User: The target is a cyclophilin TM1367-like domain-containing protein from Oceanospirillaceae.

Target sequence: MNMLSVRINEQQVRLVLRNNQIARAIADIVPFKARVRRWGDTLMFDCPLPVIPQTNIGETELSPGDVAFWSDGSSIIMGFGPTPLSSGREIRLAHPSTVWADALDDLAAFADIRTGCEVEVDLETDLKHSPVKTASGQ

Starting antibody Fv, with heavy (HC) and light (LC) chains each numbered sequentially: VH: EVQLLESGGGLVQPGGSLRLSCAASGLDFDWYAMTWVRQAPGKGLEWVSGIFASSGRIYYADSVKGRFTISRDNSKNTLYLQMNSLRAEDTAVYYCAKADFELLPLDYWGQGTLVTVSS VL: DIQMTQSPSSLSASVGDRVTITCRSSQGINEAVAWYQQKPEKAPQSLIYAADKLQSGVPSRFSGSGSGTDFTLTISNLQPEDFATYYCQQTYRVRSTFGGGTKVEIK

Structure prediction before any mutation:
């Protein structure tokens, strides 16, 4: 099972990849860094794909844990609450986007992240195989 | 307050070139996508081109692709439109506009600059 | 590209009237519609976004509605300053498109 990690400041969320072209394309370019843009309770950041896969029109409303990709903007979107377009609690997107991964951790871990914070996306190891965190080991 | 000010319009012959500028103030320019929209005399609005804030990705209307080049200089808070191989149908008032979120919707507009392409 | 068909192209009305302008998209676009007002010799101004949300500073006599393919801008109690041209815009895709406009004139 392929997993990615998304780290912003001291927060980290693990992503489980879906079986689609977008997920494979993103996995092929990690690691990469970007700057997040906050819009309501969503974060968006550039994903530097060299070739953007052609896909069907995506979703404009996300379920909790959905991690989406906006093809027109070549951007990853993570939502954890309402946006300026929401009428209630729904995660309403400005642009149709394709869900390519599912967050294993609660995306609300990013609730205090502001525009301009650096994000790093990288491969994630299995929890059982994660490195032991020591000063000398990593 | 956000202010956008276009310049560079004028009279040009078919096949000629012009460069439009849009000076922005009152915003953190680096974080907003910018757009050109034009309006031919007595006609409606036509989206021309847009440029994303961070990725620098660029989109053009089919009517101008290959002839127009959008660019931005974030150090000068300025948006540009280089217009080459101009045609009579490019005659219009050209507006720059700021997107609220990555090219849509357009919440602040400049006053426009007139481009006239005539022999 | 997504086509936006706006109607009517013009209408005549008196101060105090209620006017309705419609816009139809060539495909479903959820609530991704903005409305603009343009007075002669002026740049457009944003009125409505997301089909029914009022821009800051816009009088409450303006309202928007619709979802999917059919959208409406309504002006209640028309005022002299409301005689202008109105445009809808699909905000669903980045290659955006405008409706053809509706000119609201004094009867």
């Amino acid at each position: 099972m392929n997993m990615l990690s998304v780290r912003i400041n001291e927060q980290q969320v693990r992503l489980v990849l879906r079986n689609n072209q977008i997920a494979r394309a993103i996995a092929d370019i990690v690691p990469f860094k970007a700057r997040v843009r906050r819009w309501g309770d969503t974060l968006m950041f550039d994903c530097p794909l060299p070739v953007i896969p052609q896909t069907n029109i995506g979703e404009t409303e996300l379920s909790p844990g959905d991690v989406a990709f906006w093809s027109d903007g070549s951007s990853i979107i993570m939502g954890f609450g309402p946006t300026p377009l929401s009428s209630g609690r729904e995660i309403r997107l400005a642009h149709p986007s394709t869900v390519w991964a599912d967050a294993l951790d609660d995306l609300a871990a990013f609730a205090d992240i502001r525009t301009g914070c650096e994000v790093e996306v990288d491969l994630e190891t299995d929890l059982k195989h994660s490195p032991v965190k020591t000063a000398s080991g990593q | 307050e956000v202010q956008l000010l276009e310049s560079g319009g004028g009279l040009v012959q078919p096949g000629g070139s012009l460069r439009l500028s849009c000076a922005a103030s009152g915003l953190d320019f680096d974080w907003y996508a910018m757009t050109w929209v034009r309006q031919a005399p007595g006609k409606g609005l036509e989206w021309v081109s847009g440029i994303f804030a961070s990725s620098g990705r660029i989109y053009y209307a089919d009517s101008v692709k290959g002839r127009f080049t959008i660019s931005r200089d974030n150090s000068k808070n300025t948006l540009y439109l280089q217009m080459n191989s101009l045609r009579a149908e490019d005659t219009a008032v050209y507006y720059c506009a700021k997107a609220d979120f990555e090219l849509l919707p357009l919440d602040y507009w400049g006053q426009g600059t007139l481009v006239t392409v005539s022999s | 590209d997504i086509q936006m068909t706006q109607s009517p192209s013009s209408l005549s009305a008196s101060v105090g009237d209620r006017v309705t302008i419609t816009c139809r998209s060539s495909q479903g676009i959820n609530e991704a519609v903005a409305w603009y007002q343009q007075k002669p010799e002026k740049a457009p101004q944003s009125l409505i976004y997301a089909a029914d949300k009022l821009q800051s500073g816009v009088p409450s006599r303006f309202s928007g509605s619709g979802s999917g393919t059919d959208f409406t801008l309504t002006i209640s109690n028309l005022q002299p300053e409301d005689f202008a041209t109105y445009y809808c815009q699909q905000t669903y895709r980045v290659r955006s498109t405008f409706g053809g406009g509706t000119k609201v004139e004094i009867k």

Reply: All structures and binding effects here are computed rather than measured, so they may be mistaken.

User: With HC S55G, is predicted binding stronger or weaker?

Reply: Neither; it is about equal. HC Ser55 in CDR-H2 rests against target Asp46, while glycine makes no lasting contact. The hydrogen bond from LC Asn30 to target Thr60 also goes, so both contacts seem dispensable. The starting design remains the baseline.

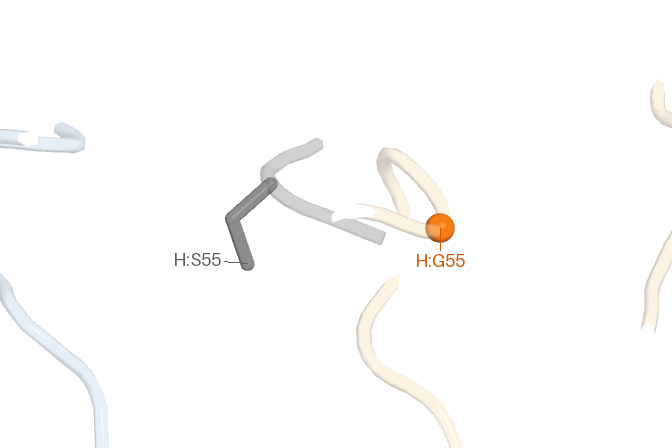
HC S55G, with the old binder overlaid on the new pose, uses gray for the old side chain, orange for the new and blue for target residues, though none is near enough to appear here. In every panel, a dashed line is a polar contact in that particular model; only those that persist from model to model count as bonds in the text.

User: Does LC Y92I make the binder stick better?

Reply: No, predicted binding stays roughly where it is. LC Tyr92 in CDR-L3 lies against target Ile57 and Pro96. Isoleucine keeps Pro96 and adds a backbone hydrogen bond to target His95, but HC Tyr59 loses its packing on target Asp72, and LC Val94 its bond to that residue. The gains and losses may cancel.

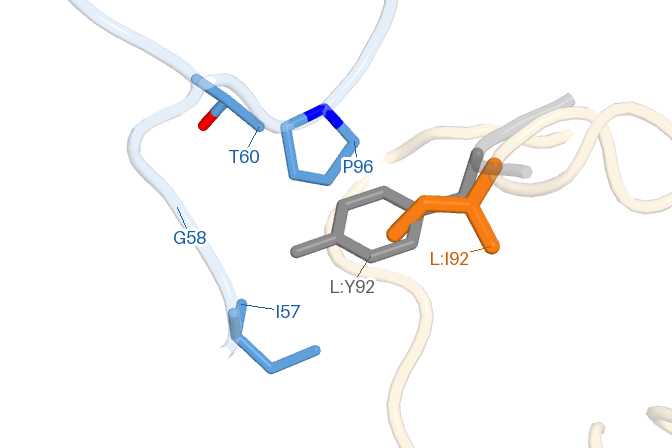
LC Y92I is shown with target Ile57, Gly58, Thr60 and Pro96.

User: Would the LC R93H design bind better or worse than the baseline?

Reply: Worse, by prediction. LC Arg93 in CDR-L3 touches target Ile57 and forms a salt bridge with target Asp72. Histidine is shorter and mostly neutral, so it probably cannot keep that pairing, though this design has no reliable pose to inspect.

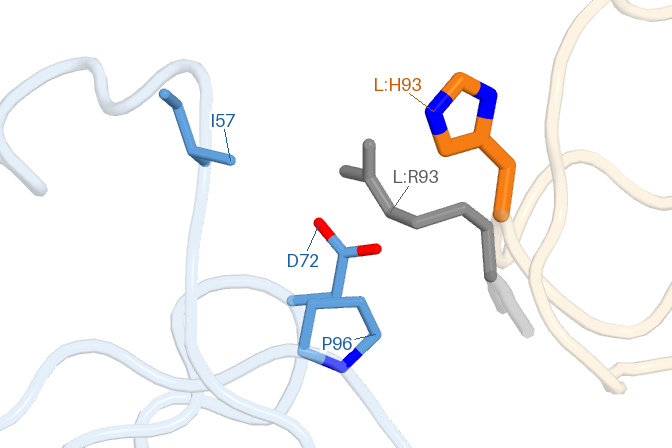
LC R93H is shown with target Ile57, Asp72 and Pro96.

User: Does LC R93Y improve affinity?

Reply: No, predicted affinity drops. Tyrosine offers a surface for packing but no positive charge for target Asp72. The bound arrangement is uncertain, so the missing salt bridge is only a likely cause.

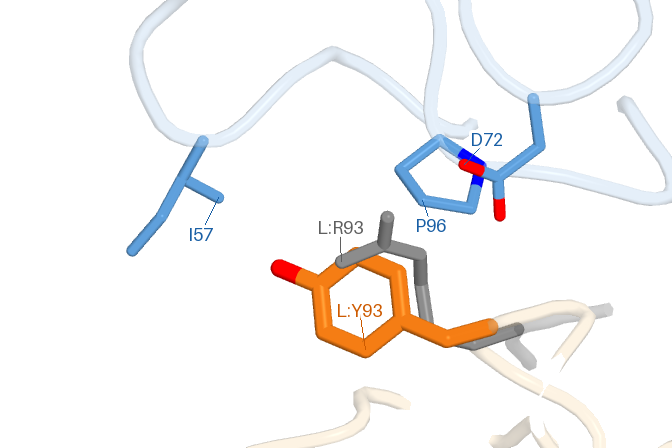
LC R93Y appears beside target Ile57, Asp72 and Pro96.

User: Does LC Y92P make this a better binder?

Reply: No, it is predicted to be much the same. Proline meets target Ile57 and Pro96 just as tyrosine does, and LC Asn30 gains packing against target Thr60. An aromatic ring seems unnecessary here, but the swap is not kept.

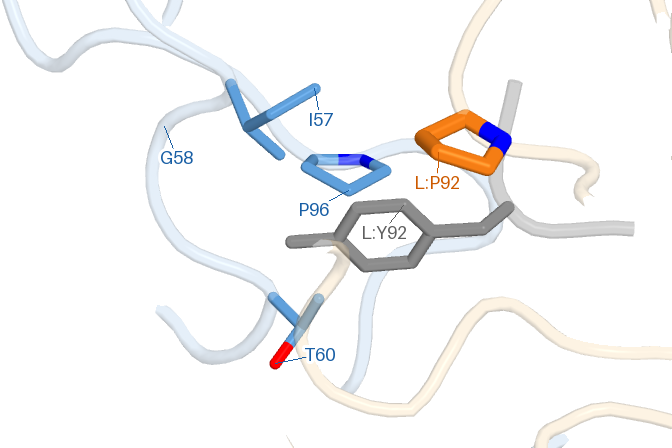
LC Y92P appears beside target Ile57, Gly58, Thr60 and Pro96.

User: Which word fits binding with HC F52N: stronger or weaker?

Reply: Neither; the prediction is about equal. HC Phe52 in CDR-H2 sits against target Trp70, Asp72 and Gly73, whereas asparagine only grazes target Asp46. HC Ser55 also loses target Asp46, and HC Phe101 loses target Ala94. The contacts do not explain why this costs so little.

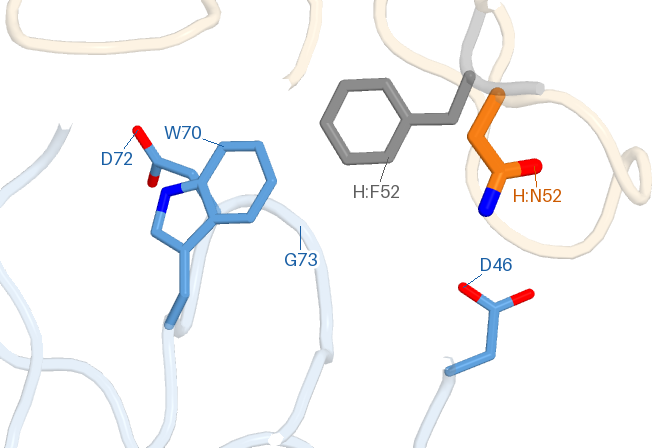
HC F52N is shown with target Asp46, Trp70, Asp72 and Gly73.

User: Does LC V94N help the binder stick to the target?

Reply: No, it makes predicted binding far worse. LC Val94 in CDR-L3 nestles against target Asp72 and hydrogen-bonds to it through the backbone. Asparagine gives no dependable pose. Valine's branched, nonpolar side chain may help hold the loop in position for that bond.

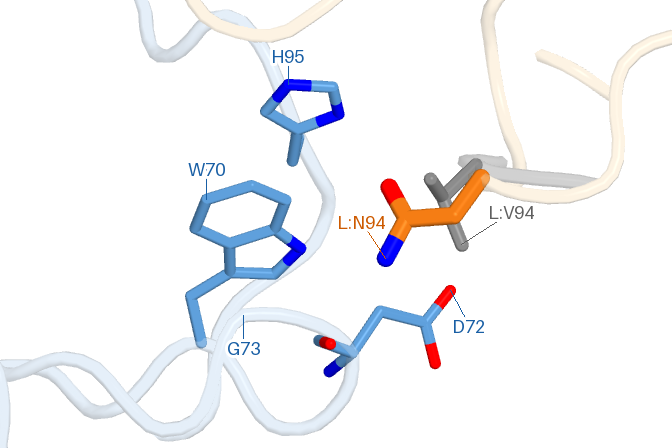
LC V94N is shown with target Trp70, Asp72, Gly73 and His95.

User: Would HC L104N bind better or worse than the baseline?

Reply: Neither; it is expected to bind about the same. HC Leu104 in CDR-H3 leans on target His95, while asparagine just brushes target Ala94 and His95. HC Ser55 loses its contact with target Asp46 too. The leucine's packing seems to contribute little in this baseline.

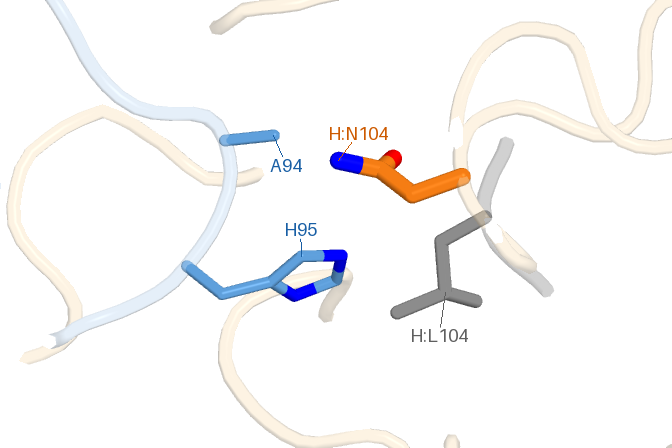
HC L104N appears beside target Ala94 and His95.

User: Tell me whether LC R93K improves affinity.

Reply: No, computed affinity drops. Lysine keeps the positive charge, yet the design yields no trustworthy pose. Since histidine and tyrosine also fall short, the salt bridge to target Asp72 may depend on arginine's reach and its flat, hydrogen-bonding guanidinium group as well as its charge.

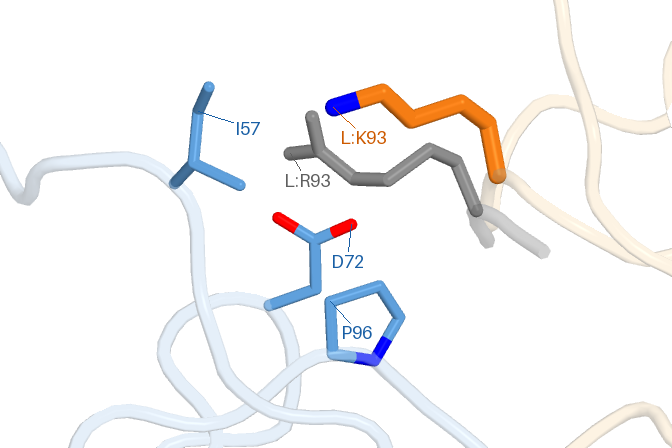
LC R93K is drawn with target Ile57, Asp72 and Pro96.

User: Is the HC F52D design a better binder?

Reply: No, it is predicted to be a far worse one. The ring that covers target Trp70, Asp72 and Gly73 is gone, and no clear pose emerges. Because the similarly sized asparagine is tolerated, a plausible cause is repulsion between the new negative charge and target Asp72 or Asp46.

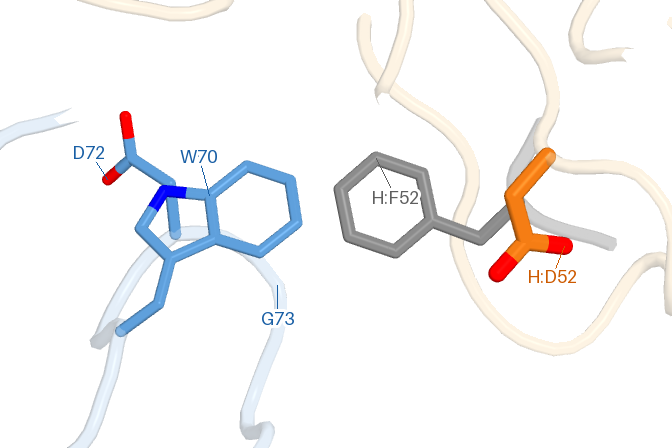
HC F52D is shown with target Trp70, Asp72 and Gly73.

User: Is binding stronger or weaker with HC E102F?

Reply: Stronger, by prediction. HC Glu102 in CDR-H3 places a charged side chain against the nonpolar target Met44 and Trp70. Phenylalanine keeps those contacts, reaches target Trp39 and His95, and makes a backbone hydrogen bond to His95. An aromatic ring probably suits this patch better than a carboxylate, which is costly to pull out of water.

LC Tyr92 also gains a backbone bond to target His95, while HC Ser55 loses target Asp46 and HC Phe101 loses target Trp39 and Ala94. This design becomes the baseline.

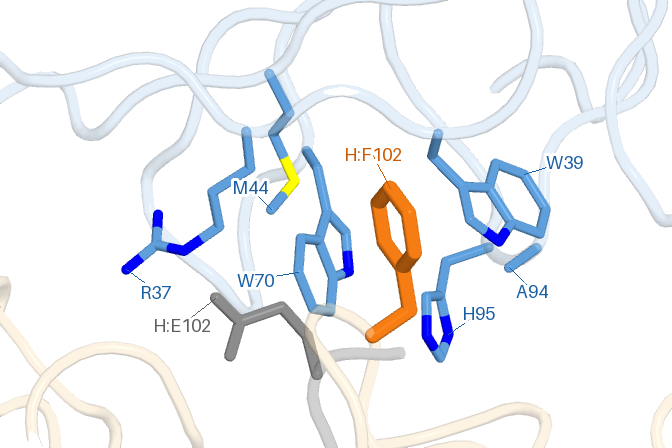
HC E102F is shown with target Arg37, Trp39, Met44, Trp70, Ala94 and His95.

User: Does adding LC E31Y make it stick better?

Reply: No, modelled binding hardly moves. LC Glu31 in CDR-L1 forms a salt bridge with target Arg92. Tyrosine instead lies against that arginine and hydrogen-bonds to the backbone of target Thr60 and Leu93. The trade looks even, and the baseline keeps glutamate.

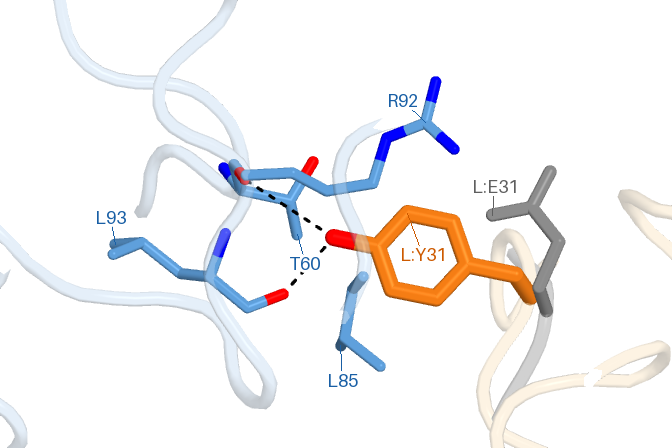
LC E31Y appears beside target Thr60, Leu85, Arg92 and Leu93.

User: Would the HC F29D design bind better or worse than the baseline?

Reply: Far better, according to the prediction. Neither phenylalanine nor aspartate at this CDR-H1 position holds a stable contact with the target. Elsewhere, HC Tyr59 gains a hydrogen bond to the backbone of target Ser71, HC Phe101 meets target Trp70, and LC Thr91 gains a backbone bond to target His95. HC Trp31 loses target Arg35 and Gly116.

The effect appears indirect, perhaps through a change in loop shape that reseats the binder. The swap joins HC E102F in the baseline.

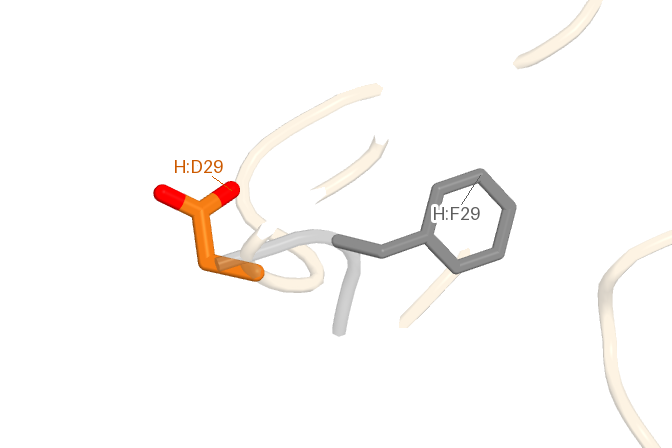
HC F29D is shown with no target residue near enough to draw.

User: Does HC F52H improve affinity?

Reply: No, predicted affinity drops sharply. Histidine loses phenylalanine's contact with target Trp70 and only skims target Asp72 and Gly73. Lost packing alone is an incomplete explanation, since asparagine is tolerated in the starting design. The current baseline may rely more on HC Phe52, but asparagine is untested in it.

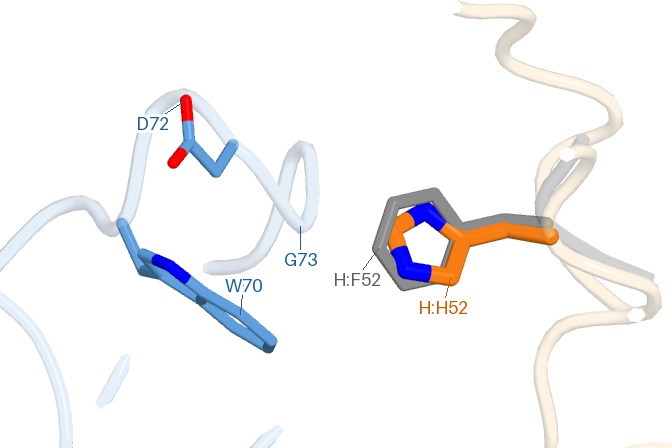
HC F52H appears beside target Trp70, Asp72 and Gly73.

User: Does HC F101L give a better binder?

Reply: No, a worse one is predicted. HC Phe101 in CDR-H3 now contacts target Arg37, Met44 and Trp70. Leucine keeps Met44 and Trp70 but misses Arg37, and HC Leu104 loses its own contact with target Trp70. The broad ring probably fills this space better and offers the arginine an aromatic face.

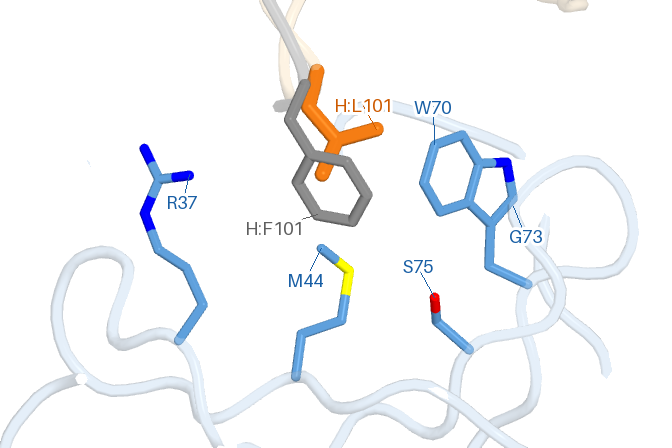
HC F101L is shown with target Arg37, Met44, Trp70, Gly73 and Ser75.

User: Pick the word for binding with HC W31Y: stronger or weaker?

Reply: Neither; computed binding is about equal. HC Trp31 in CDR-H1 rests on target Arg37 and Thr115, and tyrosine does likewise. The smaller aromatic seems sufficient, though the baseline keeps tryptophan.

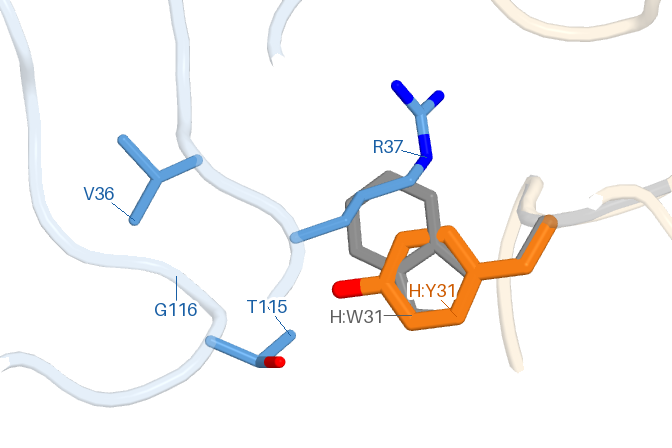
HC W31Y is shown with target Val36, Arg37, Thr115 and Gly116.

User: Which design is best overall?

Reply: The one carrying HC E102F and HC F29D. It is predicted to bind far better than the start, and its interface is modelled with confidence.

Its sequence: VH: EVQLLESGGGLVQPGGSLRLSCAASGLDDDWYAMTWVRQAPGKGLEWVSGIFASSGRIYYADSVKGRFTISRDNSKNTLYLQMNSLRAEDTAVYYCAKADFFLLPLDYWGQGTLVTVSS VL: DIQMTQSPSSLSASVGDRVTITCRSSQGINEAVAWYQQKPEKAPQSLIYAADKLQSGVPSRFSGSGSGTDFTLTISNLQPEDFATYYCQQTYRVRSTFGGGTKVEIK

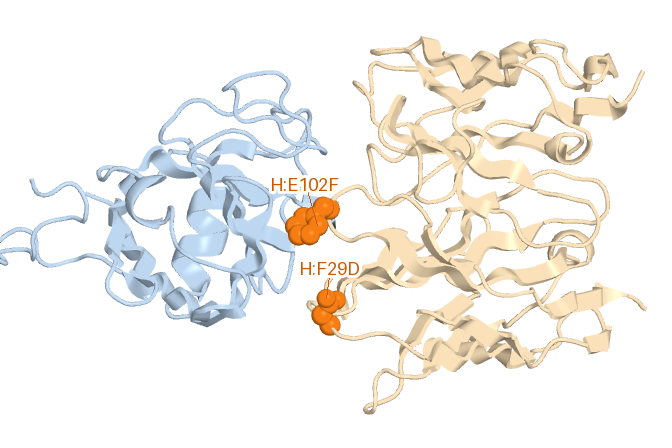
The whole complex shows the target in pale blue and the binder in pale orange, with the HC F29D and HC E102F side chains as orange spheres.

User: What does this target want from a binder?

Reply: The predictions favor aromatic side chains at HC 101 and 102, where phenylalanines together cover target Arg37, Trp39, Met44 and Trp70. Around target Asp72, they favor LC Arg93 for the salt bridge, LC Val94 for close packing and a backbone bond, and HC Phe52 for its ring. HC Tyr59 bonds to the target backbone there, while the backbones of HC Phe102, LC Thr91 and LC Tyr92 engage target His95. Aspartate is preferred to phenylalanine at HC 29, apparently for indirect reasons.

There is more freedom at HC 31, 55 and 104 and at LC 31 and 92, at least for the swaps and baselines tried. The predictions argue against replacing LC Arg93, even with lysine, and against asparagine at LC 94, aspartate or histidine at HC 52, and leucine at HC 101.